The binder covers a surface of a glutaredoxin family protein from a Solirubrobacterales bacterium, made up of several β-strands, the helices beside them and their connecting loops. Hydrophobic side chains lie there among charged and polar ones. The binder is an antibody Fv with a heavy chain (HC) and a light chain (LC).

Target sequence: MRITFLSRPGCHLCDVALDELNSHLKARYAEPGGLRPKDVALDVVNIELDDRLHRRYLERIPVILVDGEEVSDLAFDAERLDAAITLGSEGEG

Starting design: VH: EVQLVESGAEVKKPGASVKVSCKASGYTFTSSIITWVRQAPGQGLEWMGWILTYDDRTNYAQRLQGRVTMTTDTSTSTAYMELRSLRSDDTAVYYCARFGSLDFSDSSYNPPPWGQGTLVTVSS VL: DIQMTQSPSSLSASVGDRVTITCRASQSIQMALNWYQQKPGKAPKLLISAAFFLQSGVPSRFSGSGSGTDFTLTISSLQPDDFATYYCQQNLYKDLTFGQGTKLEIK

Predicted complex (target, then binder):
């Protein structure tokens, strides 16, 4: 499963959400029978690399996607992330 | 399977040009960022630039600006890197690699593929 | 340009040792840090993306940590297969800069 974090340099909200995401994933990684690093790839994507991403997401970053499905914008949402991880794990089967 | 296969080793004289190819297979070529990285003998990795295969937008390392051109041919799923006005310190192994996918549902990105490397020797 | 500085430039360690390699960015790169392993004559191999996510097929003795400007790669118990040069790379800014590398040798 792939988690995409849409960001840009100098985005303060992105720094906050990324710290929350990192802490949350590390906690899930440490749980017995929980999330394993090998099962998840995190990709931090600078929206300024592509004009289409920049136009679409500039007013909405940080945006978190799981396998292309948007789960949050502006703020980290642990419940929506966990729900998306669970669905992605079942579909990966 | 995802593969990047580069063209063969080349020997060039100073002042010449070289064009290295990187043929991709096993994924959607036009959804990627292809980067070029070189490594002189006994030295570290040097980022040269990248190309968006969607629209051929490029970004080059400042030290190479004016001497390097990166292109694609989508009909053959091939990326190219041309380095002009070669000097002896351009002797290196040249790698292509897939460094990103703009299709965020693409699971073939992990691990990202690298080409096998192309040795370019510049000597008189 | 973002500068990436690795420390140490080289080190020697014994099988079973815990090894730590550091990487410092000249300004914040959030978590957009990759770690690569390279053996002589071979292409670099991505070990860790986004500061701490192990890539498929990478042994669990490898781990990464950090965010912002300071990052570490740790090998919890060094194995013979781990002799290589290690590179950090940032991918937040458009210029995908590498650190200068850390050569890991066995005593």
């Amino acid at each position: 499963m792939r988690i995409t974090f849409l960001s840009r340099p100098g985005c303060h909200l992105c720094d906050v959400a990324l710290d929350e995401l990192n802490s949350h994933l590390k906690a899930r990684y440490a749980e017995p029978g929980g999330l394993r690093p090998k099962d998840v790839a995190l990709d931090v994507v600078n929206i300024e690399l592509d004009d289409r991403l920049h136009r679409r997401y500039l007013e909405r970053i940080p945006v978190i996607l799981v396998d292309g499905e948007e789960v949050s914008d502006l703020a980290f949402d642990a419940e929506r992330l966990d729900a998306a991880i669970t669905l992605g794990s079942e579909g990966e089967g | 399977e995802v593969q990047l296969v580069e063209s063969g080793a080349e020997v060039k004289k100073p002042g010449a040009s070289v064009k290295v190819s990187c043929k991709a297979s096993g994924y959607t070529f036009t959804s990627s960022i292809i980067t070029w990285v070189r490594q002189a003998p006994g030295q570290g990795l040097e980022w040269m630039g990248w190309i968006l295969t969607y629209d051929d937008r490029t970004n080059y390392a400042q030290r190479l600006q004016g001497r390097v051109t990166m292109t694609t041919d989508t009909s053959t799923s091939t990326a190219y890197m041309e380095l002009r006005s070669l000097r002896s310190d351009d002797t290196a192994v040249y790698y292509c690699a897939r460094f990103g996918s703009l299709d965020f549902s693409d699971s073939s990105y992990n691990p990202p593929p690298w080409g096998q490397g192309t040795l370019v020797t510049v000597s008189s | 340009d973002i500068q990436m500085t690795q420390s140490p430039s080289s080190l020697s360690a014994s099988v079973g040792d815990r090894v730590t390699i550091t990487c410092r960015a000249s300004q914040s790169i959030q978590m957009a840090l990759n770690w690569y392993q390279q053996k002589p004559g071979k292409a670099p191999k991505l070990l860790i993306s986004a500061a701490f996510f192990l890539q498929s097929g990478v042994p669990s003795r490898f781990s990464g940590s950090g965010s912002g400007t300071d990052f570490t790669l740790t090998i919890s118990s060094l194995q013979p297969d781990d002799f290589a040069t290690y590179y950090c790379q940032q991918n937040l800014y458009k210029d995908l800069t590498f650190g200068q590398g850390t050569k890991l040798e066995i005593k």

Numbering runs sequentially along each chain. Antibody residues always carry HC or LC, and unlabelled residues belong to the target. All structures and effects described here come from computation, and none was measured experimentally. Each candidate is built on the working design, the best so far, and compared with it.

The first candidate, HC Arg57Thr + LC Phe52Tyr, leaves predicted binding essentially unchanged. In CDR-H2, threonine gives up the arginine's salt bridge with Asp51. In CDR-L2, LC Phe52 lay against Asn22, Leu25 and Lys26 on a target helix, while tyrosine keeps only Lys26. New packing between HC Tyr109 and Arg2 may offset these losses. Neither mutation is kept.

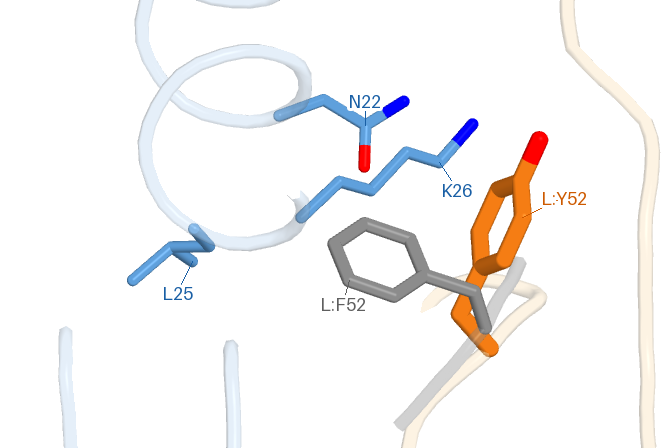
LC Phe52Tyr beside Asn22, Leu25 and Lys26, with the old side chain in gray, the new one in orange and target residues in blue. Each close-up shows one of several predicted models, with close polar atoms joined by dashes; some don't hold up in repeat predictions, and the text doesn't count them.

HC Phe104Gln is predicted to destabilize the complex severely. This CDR-H3 phenylalanine rests on Thr4, Leu6, Leu53 and Leu65 and makes a main-chain hydrogen bond with Gly68. Glutamine retains only the Leu65 contact. A polar amide is probably a poor substitute for an aromatic ring in such a leucine-rich patch.

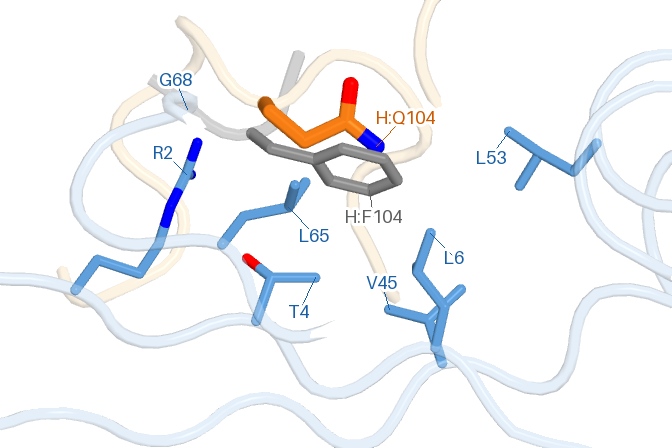
HC Phe104Gln with Arg2, Thr4, Leu6, Val45, Leu53, Leu65 and Gly68.

With HC Tyr54Asn, the predicted effect is neutral. The CDR-H2 tyrosine both packs against Arg52 and hydrogen-bonds to it, whereas the shorter asparagine hardly reaches it. HC Asp106 and HC Tyr109 gain contacts with Arg2, which may compensate. The working design stays as it is.

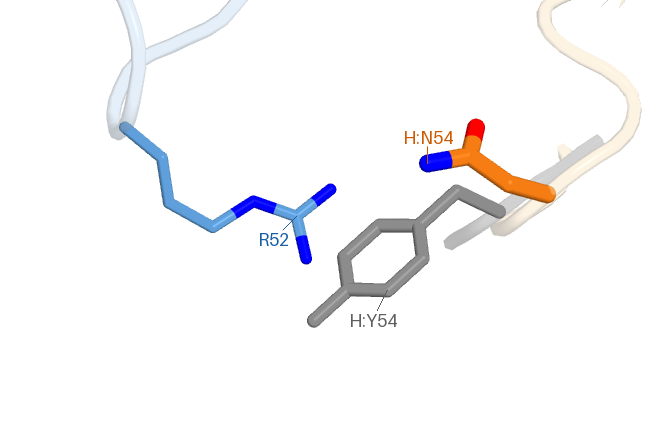
HC Tyr54Asn next to Arg52.

The modelled interaction gets weaker with LC Tyr93Asn. In CDR-L3, the tyrosine lies against Pro9 in a target loop, but asparagine only brushes Pro9 and Asn46. Aromatic rings make good partners for proline, and losing that pairing seems to outweigh the contacts gained elsewhere with Pro37 and Lys38.

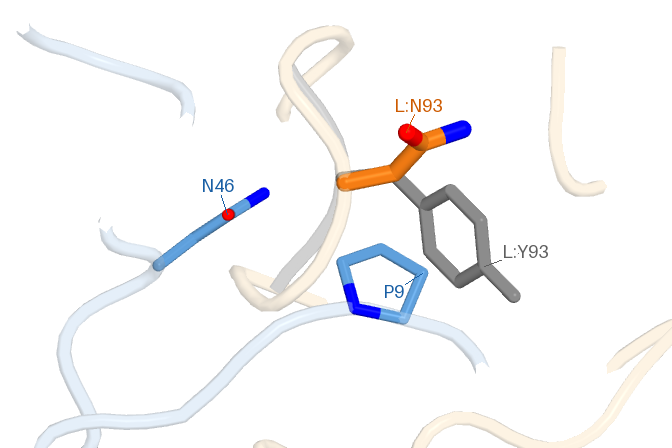
LC Tyr93Asn near Pro9 and Asn46.

HC Asp103Ser + LC Phe52Tyr scores far below the working design. HC Asp103, in CDR-H3, hydrogen-bonds to Arg2 through its own backbone, while serine holds no lasting contact. LC Tyr52 again keeps only Lys26, and HC Tyr54 loses its bond to Arg52. Since LC Phe52Tyr was tolerated in the earlier pair, suspicion falls on the serine, perhaps through a change in loop shape, but neither mutation is tested alone.

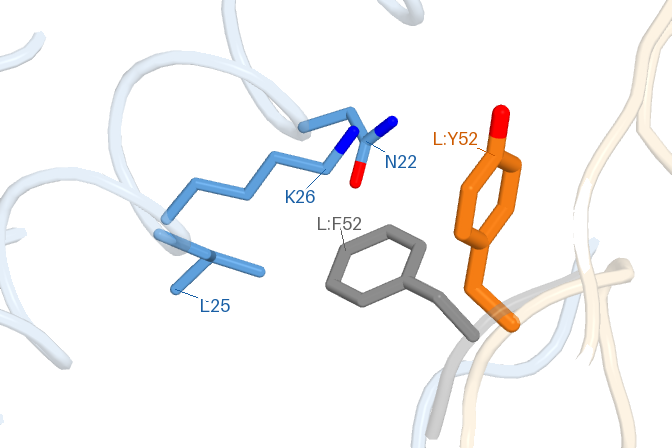
LC Phe52Tyr, one mutation of this pair, with Asn22, Leu25 and Lys26.

For LC Leu92Val, predicted binding is sharply reduced. Both leucine and valine touch Pro9 from CDR-L3 and make a backbone hydrogen bond to Asn46, so the contacts do not explain the drop. The shorter, β-branched valine may fill the space less well or strain the loop.

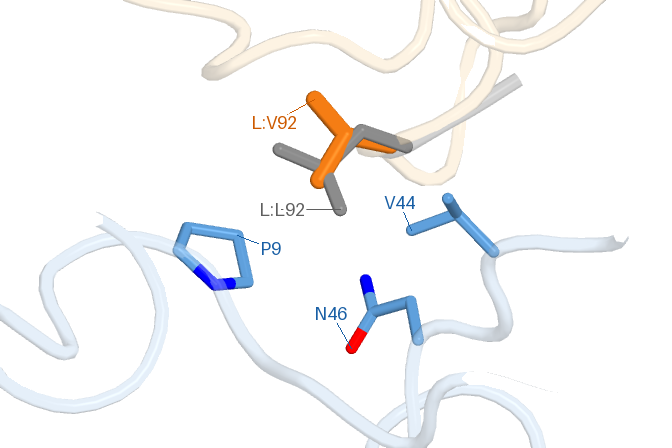
LC Leu92Val among Pro9, Val44 and Asn46.

HC Tyr54Arg + HC Pro111Val is predicted to stabilize the complex. The arginine loses the tyrosine's hydrogen bond to Arg52 but still packs there, despite their like charges, and adds a salt bridge with Asp50. HC position 111, in CDR-H3, has no persistent target contact as either proline or valine. Elsewhere, HC Phe104 gains Val45 and HC Tyr109 gains Arg2, while LC Phe52 loses Asn22. Either the salt bridge or a reshaped CDR-H3 could be responsible, and both mutations enter the working design.

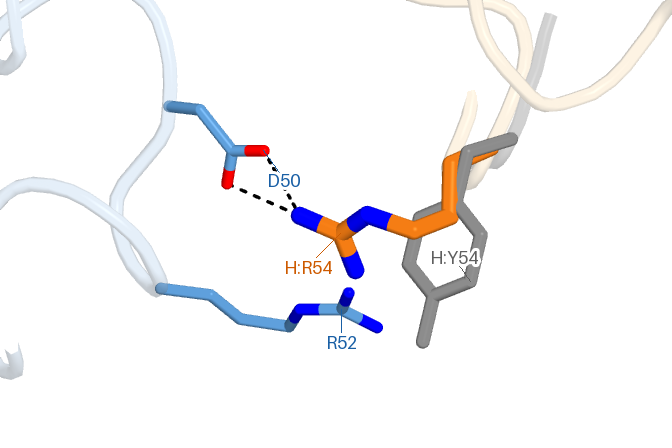
HC Tyr54Arg with Asp50 and Arg52.

Predicted binding is improved by LC Phe52Trp. In the current working design, the phenylalanine touches Lys26 and Tyr29. Tryptophan keeps both, extends to Leu25 and Asn22, and hydrogen-bonds to Asn22. Its larger ring system, with an NH donor, appears to suit this partly polar helix face in a way that tyrosine did not. The mutation is carried forward.

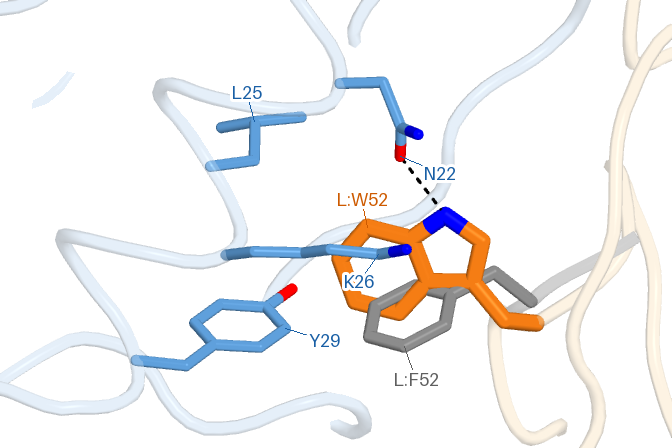
LC Phe52Trp alongside Asn22, Leu25, Lys26 and Tyr29.

HC Pro112Tyr scores about level with the working design and is set aside. This CDR-H3 proline makes no regular contact with the target, and tyrosine merely grazes Asp43, while HC Tyr109 loses its packing on that same residue. The extra bulk apparently finds little to hold at this edge of the interface.

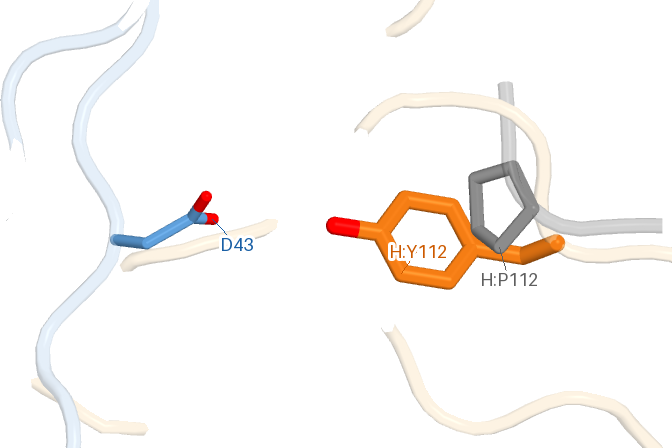
HC Pro112Tyr near Asp43.

LC Phe53Leu is predicted to be deleterious. The CDR-L2 phenylalanine spans Leu25 on the helix and Ala41 and Leu42 on a strand. Leucine keeps the strand contacts but trades Leu25 for Pro37, and LC Gln30 comes away from Leu18. Hydrophobicity alone seems insufficient here, where the ring's reach lets it bridge helix and strand.

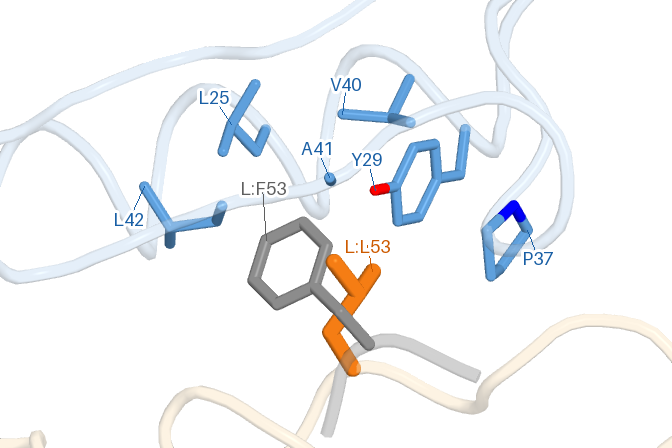
LC Phe53Leu with Leu25, Tyr29, Pro37, Val40, Ala41 and Leu42.

With HC Tyr109Asp + LC Met31Arg, the modelled interaction gets weaker. HC Tyr109, in CDR-H3, packs against Arg2 and Asp43 and hydrogen-bonds to Asp43. Aspartate loses all of this and only skims Ala41, plausibly because it is short and shares the charge of Asp43. In CDR-L1, LC Met31 touches Leu18 and Asn22, whereas arginine keeps Leu18 and forms a salt bridge with Asp19. The new charge pair does not rescue the candidate, though the cost cannot be assigned to either mutation.

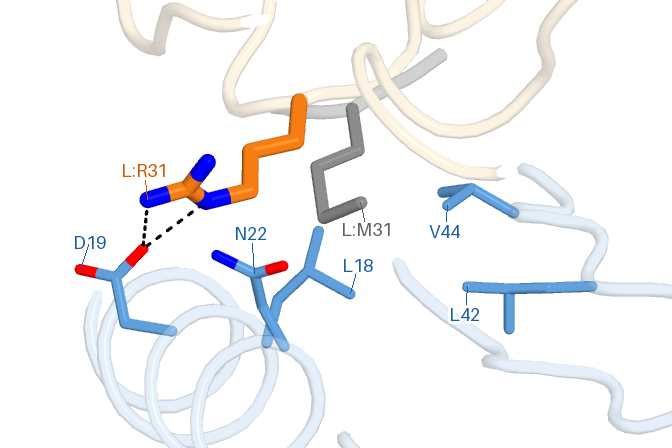
LC Met31Arg with Leu18, Asp19, Asn22, Leu42 and Val44.

LC Leu92Phe scores above the working design and is adopted. Phenylalanine preserves the leucine's Pro9 contact and backbone bond to Asn46, and adds packing on Ser7, Arg8, Val44 and Asn46. HC Arg57 gains a salt bridge with Asp50, although packing elsewhere on Val44, Leu49 and Asp50 is lost. Valine, leucine and phenylalanine rank in order of size here, suggesting a space that rewards fuller occupation.

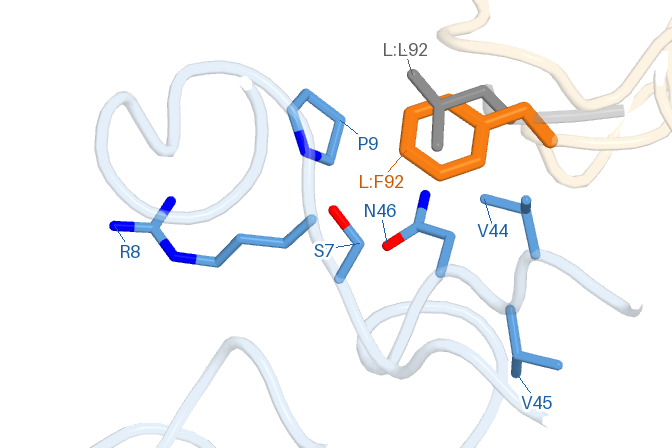
LC Leu92Phe among Ser7, Arg8, Pro9, Val44, Val45 and Asn46.

Predicted binding is about the same with LC Lys94Tyr, which is not kept. The CDR-L3 lysine lies against Leu49, tyrosine makes only glancing contact there, and HC Tyr109 loses its packing on Asp43. Neither this lysine's charge nor its packing appears to contribute much.

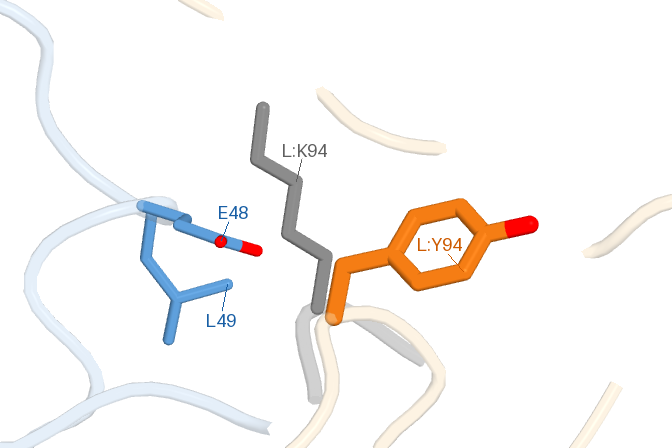
LC Lys94Tyr near Glu48 and Leu49.

HC Leu52Asn is predicted to destabilize the complex. The CDR-H2 leucine scarcely meets Asp50, while asparagine hydrogen-bonds to both Asp50 and the backbone of Leu49. However, HC Arg57 loses its salt bridge with Asp50, and HC Asp55 comes close to that same negative charge. Farther away, LC Gln30 loses its bond to the Arg8 backbone and LC Phe92 loses Ser7. The new hydrogen bonds seem to cost more than they return.

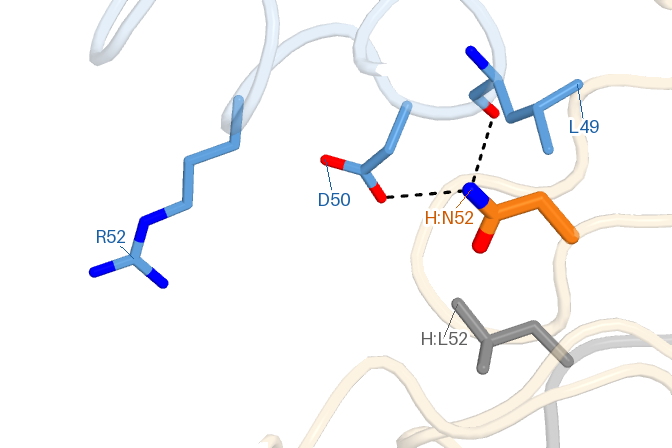
HC Leu52Asn with Leu49, Asp50 and Arg52.

LC Leu54Ile is predicted to be neutral and is not adopted. This CDR-L2 leucine rests on Pro37, whereas isoleucine only lightly touches Pro37 and Lys38, and LC Trp52 gains packing on Asn22. The exact shape of this peripheral side chain seems to matter little.

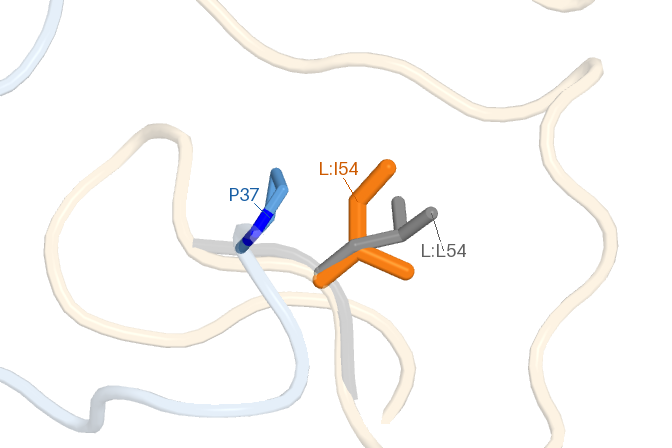
LC Leu54Ile beside Pro37.

The best design overall carries HC Tyr54Arg + HC Pro111Val + LC Phe52Trp + LC Leu92Phe. It scores far above the starting design, and its interface is predicted with confidence.

Final design: VH: EVQLVESGAEVKKPGASVKVSCKASGYTFTSSIITWVRQAPGQGLEWMGWILTRDDRTNYAQRLQGRVTMTTDTSTSTAYMELRSLRSDDTAVYYCARFGSLDFSDSSYNVPPWGQGTLVTVSS VL: DIQMTQSPSSLSASVGDRVTITCRASQSIQMALNWYQQKPGKAPKLLISAAWFLQSGVPSRFSGSGSGTDFTLTISSLQPDDFATYYCQQNFYKDLTFGQGTKLEIK

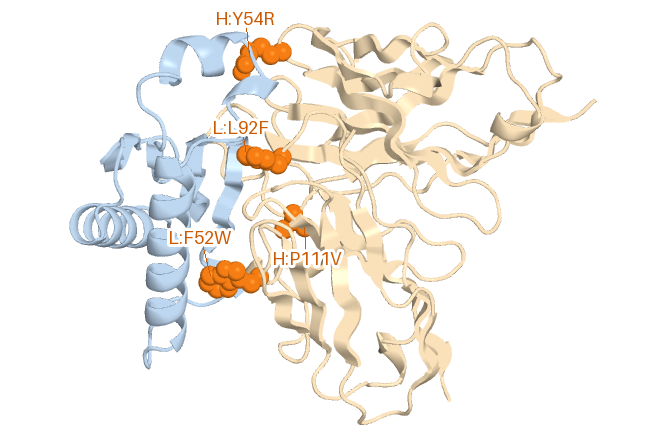
The whole final complex, with the target in pale blue, the binder in pale orange and side chains that differ from the start as orange spheres.

For this target, the predictions favor large aromatic side chains at a few well-packed sites. HC position 104 wants phenylalanine on the patch around Leu6, Leu53 and Leu65. LC position 92 does best with phenylalanine between the Pro9 loop and Val44, with LC Tyr93 also against Pro9. Along the helix from Asn22 to Tyr29, tryptophan is preferred at LC position 52, and LC Phe53 links Leu25 to the neighboring strand.

The polar preferences are less certain, because the evidence comes largely from paired mutations. The models support keeping HC Asp103 and HC Tyr109 near Arg2, LC Met31 on Leu18, and HC Arg54 together with HC Val111. Positive charge near Asp50 looks useful, although in the final model HC Arg57 supplies the salt bridge and both HC arginines lie close to the like-charged Arg52. HC position 112 and LC positions 54 and 94 tolerate the substitutions tried, without predicted gain.

The predictions argue against shrinking the packed hydrophobic residues or making them polar, and against adding a hydrogen bond or salt bridge at the expense of contacts already in place.